User: The target is a peptidyl-prolyl cis-trans isomerase from Bifidobacterium.

Target sequence: MSVTEAVNFVAADREEAAARFAEVVRYNIRRYMRLTGKLQKDLAKAMGVTRPAVTQMLNGTTKIKLEQLYLAARELGVTVNDLIDDTYYRQDEDFVARMQENEKTVAGNSKPRFFVGLLSETEFVAGHGFEPWTSGL

Starting nanobody, numbered sequentially: QVQLQESGGGLVQAGGSLRLSCAASGISLSINHVAWYRQTPGKQRERIAIIFRNGNIDYVDSVKGRFTISRDDAKNTMYLQMNSLIPEDTAVYYCNLLNVNVPDGQSFWGRGTQVTVSS

Expert: All structures and outcomes here come from computational prediction, with no experimental check.

User: What happens when the nanobody takes Asn56Pro in CDR2 and Gly105Ser in CDR3?

Expert: The mutant comes out far behind the starting design, our reference, in the prediction. Asn56 hydrogen-bonds to the backbone of target Arg74, which proline cannot do, while Gly105 only grazes target Leu35. The model finds no reliable placement for the mutant, so the cause is uncertain.

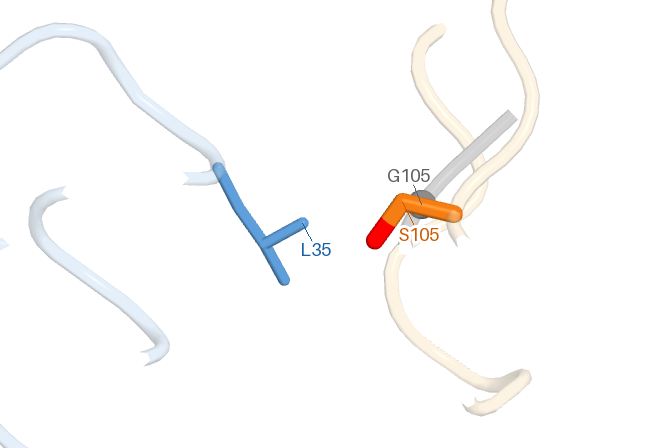
Gly105Ser overlaid on the reference pose near Leu35, with the old side chain gray, the new one orange and target residues blue. Throughout, dashed lines are the polar contacts of just the one model drawn; the text counts only contacts that most of the models share.

User: What about Asn54His in CDR2 with Val102Ile in CDR3?

Expert: Predicted affinity is much lower, with no dependable binding pose. In the reference, Asn54 nestles against target Gly77 and Val78, hydrogen-bonding to both backbones, and Val102 makes a backbone hydrogen bond to target Arg31. Larger side chains may disturb these close fits.

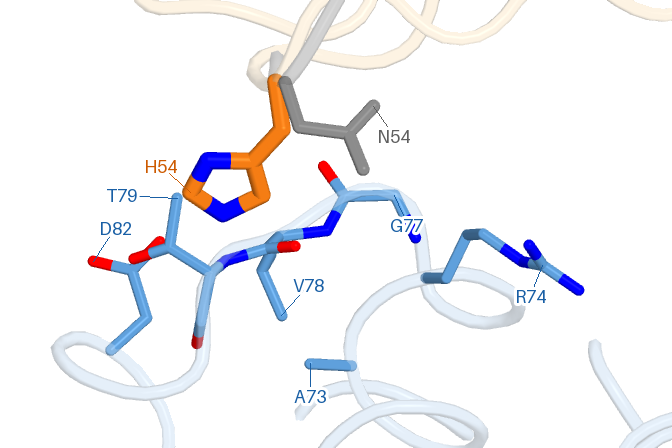
Asn54His overlaid on the reference pose near target Gly77 and Val78.

User: And Asn56Trp with Val102Tyr?

Expert: This pair is expected to hurt badly. Bulky aromatics replace the residues that bond to target Arg74 and Arg31. Crowding is plausible, but the mutant's position is too uncertain to tell.

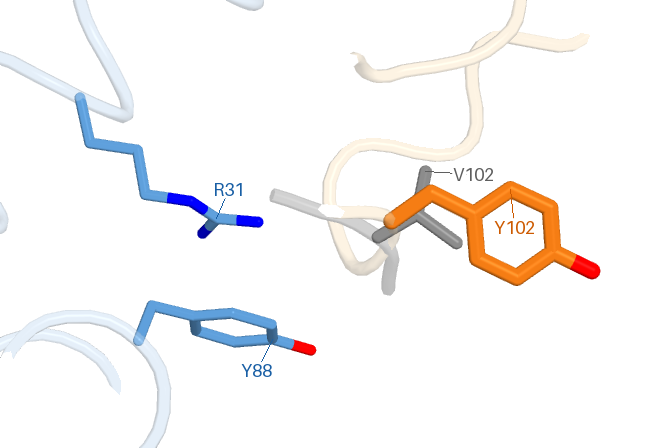
Val102Tyr overlaid on the reference pose near target Arg31 and Tyr88.

User: How does Phe52Tyr in CDR2 do with Asp104Pro in CDR3?

Expert: It is far less likely to bind, by the model, which cannot place it with confidence. Phe52 rests against target Thr36, Lys38 and Gly77, and Asp104 forms a salt bridge with target Arg34. Tyrosine keeps the ring, whereas proline removes the charge and constrains the backbone, making it the likelier suspect.

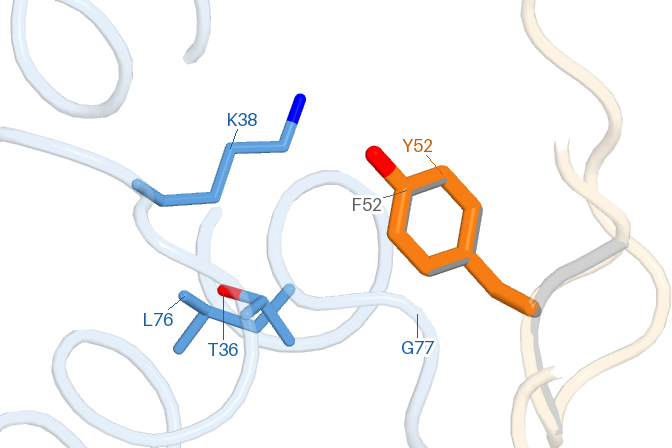
Phe52Tyr overlaid on the reference pose near target Thr36, Lys38 and Gly77.

User: What do His33Phe in CDR1 and Asn101Ser in CDR3 do?

Expert: They come out far ahead in the prediction, and this mutant becomes the reference. His33 lay against target Gly77; Phe33 meets target Thr36, Val78 and Leu118, largely nonpolar surfaces that should suit a phenyl ring. Ser101 keeps the backbone hydrogen bond to target Tyr88.

The nanobody also repositions, bringing its Ile50 against target Leu118 while losing its Asn56 bond to target Arg74 and its Asp58 salt bridge to target Lys38. Better hydrophobic packing may outweigh those losses, though neither substitution is tested alone.

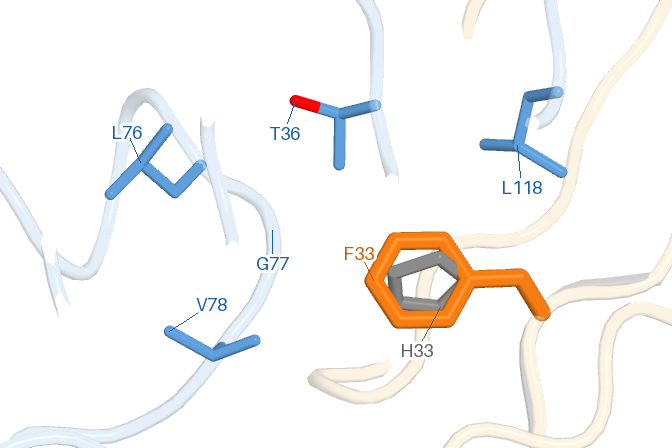
His33Phe near target Thr36, Val78 and Leu118, with the old binder overlaid on the new pose.

User: On that reference, what about Asn54Met with Val102Gln?

Expert: Predicted affinity falls steeply. Both positions keep their main-chain hydrogen bonds, and Met54 extends to target Thr79, but it lacks asparagine's bond to the target Val78 backbone. The binder moves, and its Phe33 loses target Val78 and Leu118. The extra reach apparently does not make up for this.

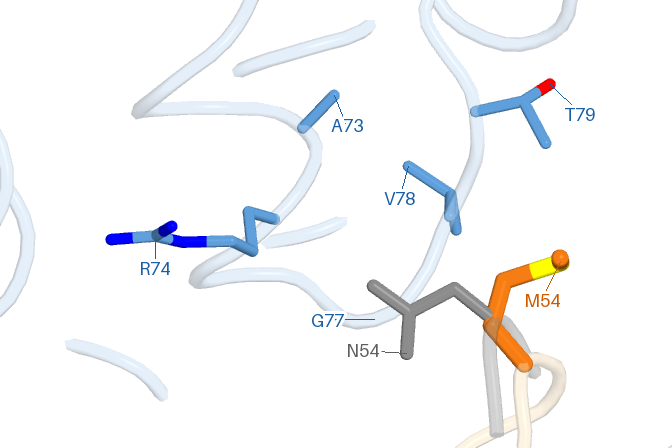
Asn54Met beside target Gly77, Val78 and Thr79.

User: And Asn96Ser with Ser101Ala, both in CDR3?

Expert: These are expected to hurt. Asn96 only skimmed target Leu118, while Ser96 touches and hydrogen-bonds to target Trp133. Ala101 loses the backbone bond to target Tyr88. The binder as a whole trades contacts with target Gly117 and Leu118 for Trp133, seemingly a poor exchange.

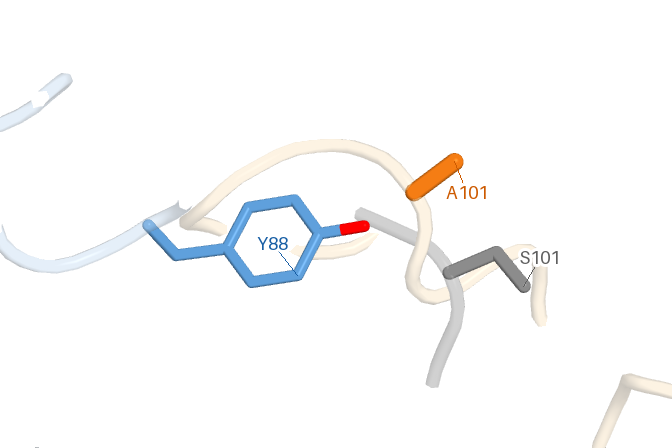
Ser101Ala beside target Tyr88.

User: What if CDR2 takes Arg53Ile and Asn56Gly?

Expert: The prediction is about level, so the reference stays. Ile53 keeps the backbone-to-backbone bond with target Gly77 but loses arginine's contact with target Val78 and salt bridge to target Asp82. Asn56 had little contact left to lose. As the binder resettles, its Asp58 regains the salt bridge to target Lys38, perhaps compensating.

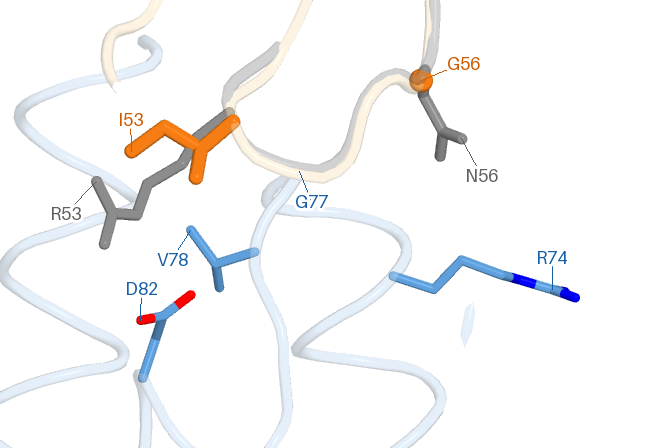
Arg53Ile and Asn56Gly near target Arg74, Gly77 and Asp82.

User: How about Phe52Tyr with Arg53Lys?

Expert: Predicted affinity is higher, and both substitutions carry forward into a new reference. Tyr52 lies against target Gly77 as phenylalanine did. Lys53 preserves the bond to Gly77, the contact with target Val78 and the salt bridge to target Asp82. These unchanged contacts do not explain the gain, but tyrosine is evidently acceptable at 52 in this setting.

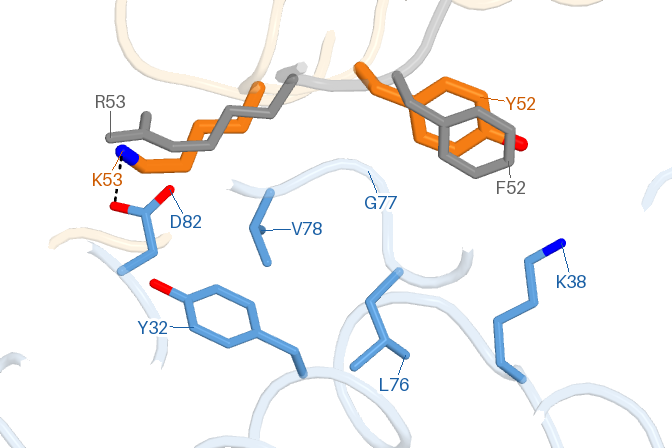
Phe52Tyr and Arg53Lys near target Gly77, Val78 and Asp82.

User: What comes of Asp58Glu in CDR2 and Val100Leu in CDR3?

Expert: The mutant comes out ahead in the prediction and takes over as the reference. Asp58 had no lasting contact, but the longer Glu58 forms a salt bridge with target Lys38, despite the like-charged target Glu75 nearby. Leu100 gives up valine's packing against target Tyr32 and Leu35, keeps the backbone bond to target Arg31 and adds one to target Tyr88.

In the adjusted pose, binder Asp104 pairs with target Arg34, while contacts with target Leu118 and Leu119 are lost. The added polar links may account for the gain.

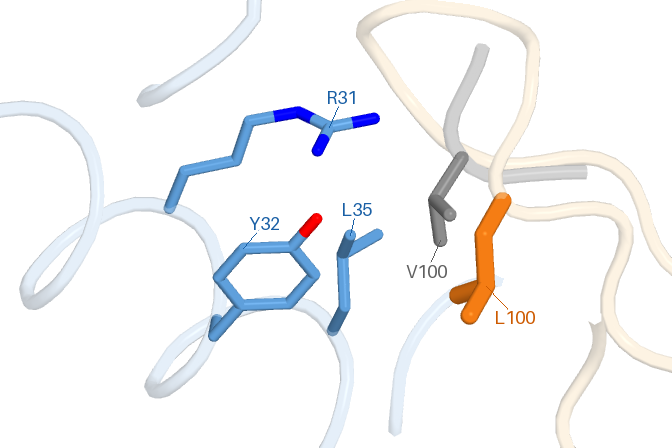
Val100Leu near target Arg31, Tyr32 and Leu35.

User: And Val34Met in CDR1 with Ser107Phe in CDR3?

Expert: Predicted affinity hardly changes, and neither substitution is kept. Position 34 makes no persistent contact with either side chain. Phe107 reaches target Trp133, which serine did not, but this brings no evident benefit.

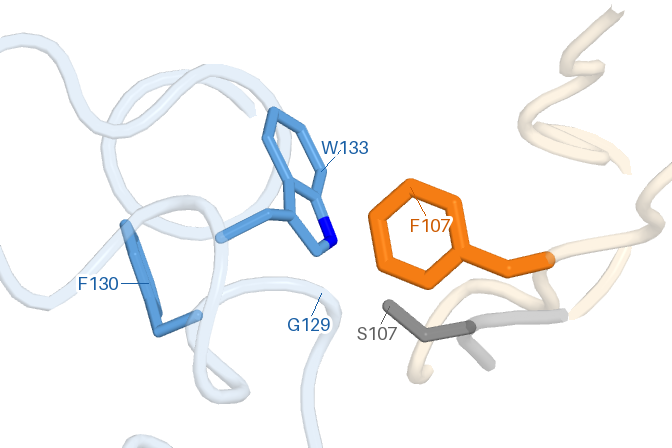
Ser107Phe near target Phe130 and Trp133.

User: What about Tyr52Val with Lys53Asn?

Expert: By the model, binding becomes much less likely, and no trustworthy pose emerges. Valine removes the ring lying against target Thr36 and Gly77, and asparagine removes the charge paired with target Asp82. Since the earlier mutant with uncharged Ile53 held level, the missing ring may matter more.

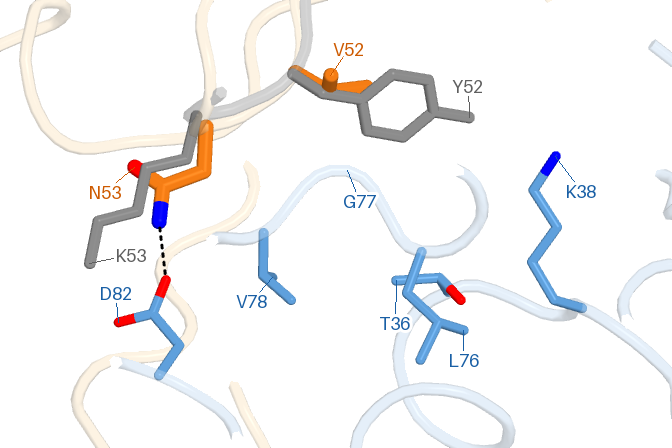
Tyr52Val and Lys53Asn near target Thr36, Gly77 and Asp82.

User: How do Asn54Ser and Gly105Ala fare?

Expert: They fall far behind in the prediction. Ala105 gains packing against target Leu35, and Ser54 keeps the main-chain bond to target Gly77. Serine, perhaps too short, misses the bond to the target Val78 backbone, and the displaced binder also loses its links from Asn56 to target Arg74 and Glu58 to target Lys38.

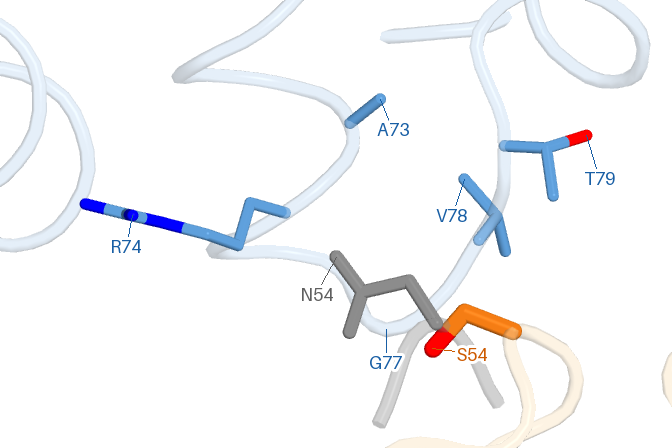
Asn54Ser beside target Gly77 and Val78.

User: And Tyr52Arg with Asp104Glu?

Expert: The pair is expected to hurt greatly, leaving no credible pose. Arginine replaces the ring against target Thr36 and Gly77 with a positive charge that target Lys38 could repel. Glutamate keeps the charge that pairs with target Arg34, but its length may alter the geometry.

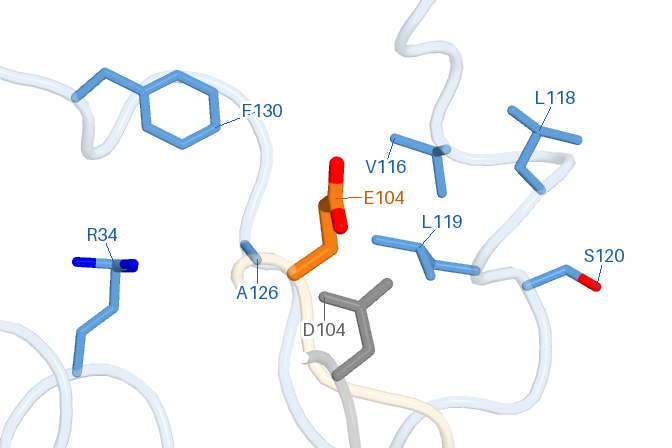
Asp104Glu with target Arg34, Leu118 and Phe130.

User: What does CDR3 make of Leu100Phe and Ser101Ile?

Expert: Predicted affinity is far lower. Phe100 loses leucine's backbone bonds to target Arg31 and Tyr88, with no stable contact in their place. Ser101 only brushed Tyr88 in this reference, and Ile101 likewise just brushes target Arg31, Tyr88 and Gln91. The added bulk may keep the loop from seating properly.

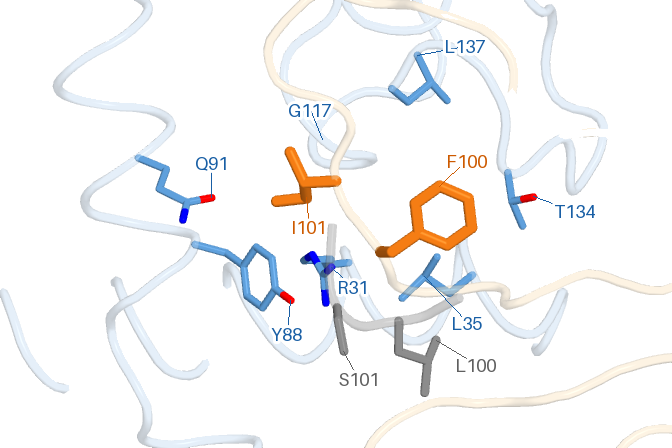
Leu100Phe and Ser101Ile near target Arg31, Tyr88 and Gln91.

User: What about Asn54Ile with Leu98Ala in CDR3?

Expert: This mutant is much less likely to bind, by the model. Ile54 extends its contacts to target Arg74 and Thr79, but its side chain cannot hydrogen-bond to the target Val78 backbone. Ala98 loses leucine's hydrophobic contact with target Leu35. Either loss could contribute.

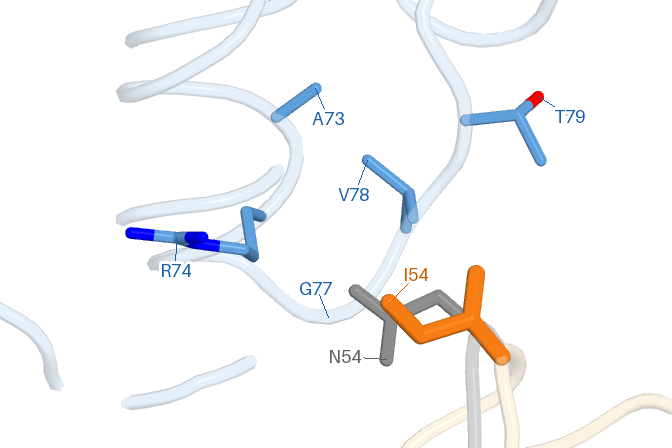
Asn54Ile among target Arg74, Gly77, Val78 and Thr79.

User: And Tyr52Leu with Ser101Gly?

Expert: The prediction puts it behind the reference. Leu52 still meets target Gly77 but loses target Thr36, and Gly101 stays as marginal to target Tyr88 as serine was. Binder Trp109 picks up target His128 without rescuing the result. Leucine may only partly replace the ring, and glycine may loosen CDR3.

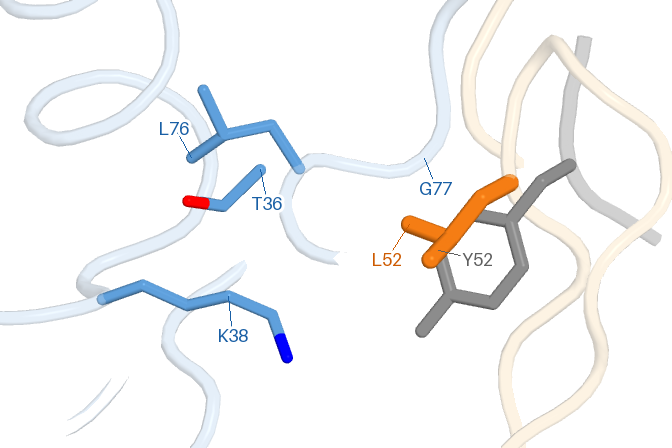
Tyr52Leu near target Thr36 and Gly77.

User: How about Asn54Trp with Ser107Leu?

Expert: These are expected to hurt severely. Trp54 lies against target Gly77, Val78 and Thr79 but loses asparagine's hydrogen bonds, and binder Asn56 loses its bond to target Arg74. Leu107 gains contact with target Trp133, as Phe107 did in a mutant that held level, so suspicion falls mainly on Trp54.

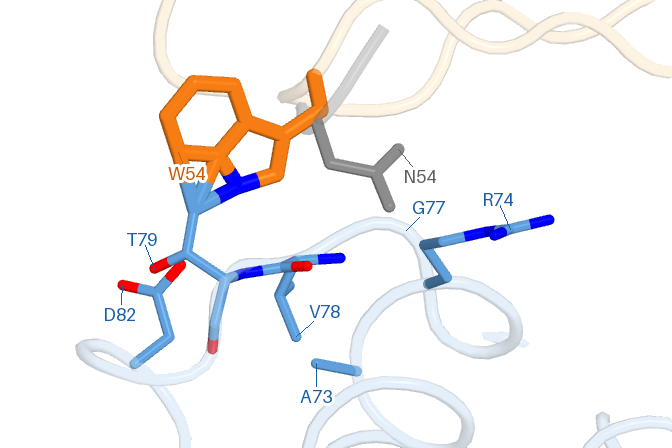
Asn54Trp beside target Gly77, Val78 and Thr79.

User: Which design is best overall, and what does this target want?

Expert: The best carries His33Phe, Phe52Tyr, Arg53Lys, Asp58Glu, Val100Leu and Asn101Ser. It comes out far ahead of the start in the prediction, with a confidently modelled interface.

Final sequence: QVQLQESGGGLVQAGGSLRLSCAASGISLSINFVAWYRQTPGKQRERIAIIYKNGNIEYVDSVKGRFTISRDDAKNTMYLQMNSLIPEDTAVYYCNLLNLSVPDGQSFWGRGTQVTVSS

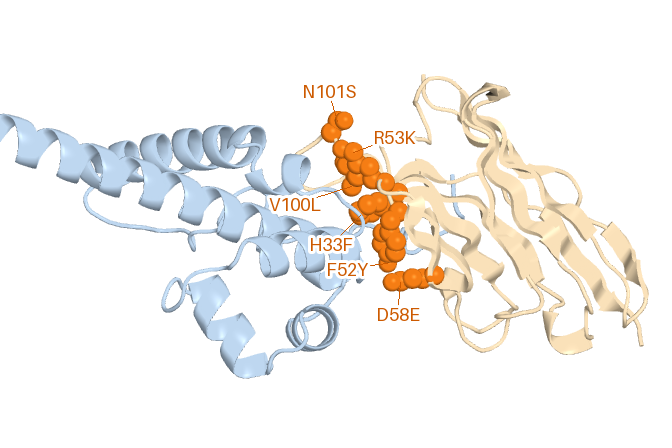
The final complex, with the target pale blue, the binder pale orange and side chains that differ from the start as orange spheres.

The predictions favor a CDR2 that hydrogen-bonds to the target backbone at Arg74, Gly77 and Val78. Binder Asn54 appears central: every mutant replacing it falls far behind, whether the newcomer is smaller, larger or more hydrophobic. Around it, they favor aromatic rings at binder positions 33 and 52, covering target Thr36, Gly77 and Val78, with Lys53 facing target Asp82 and Glu58 reaching target Lys38, though the charge at 53 may be dispensable.

In the binder's CDR3, they favor Leu98 against target Leu35, Asp104 opposite target Arg34, and a small serine at 101. Leu100, Val102 and Pro103 hold target Arg31 through backbone bonds, with Leu100 also bonding to target Tyr88.

Because substitutions come in pairs, individual effects remain inferences. Still, the predictions argue against replacing binder Asn54, losing the ring at 52, adding further bulk at 100 to 102, or giving up backbone hydrogen bonds for more nonpolar contact around target Thr79 or Trp133.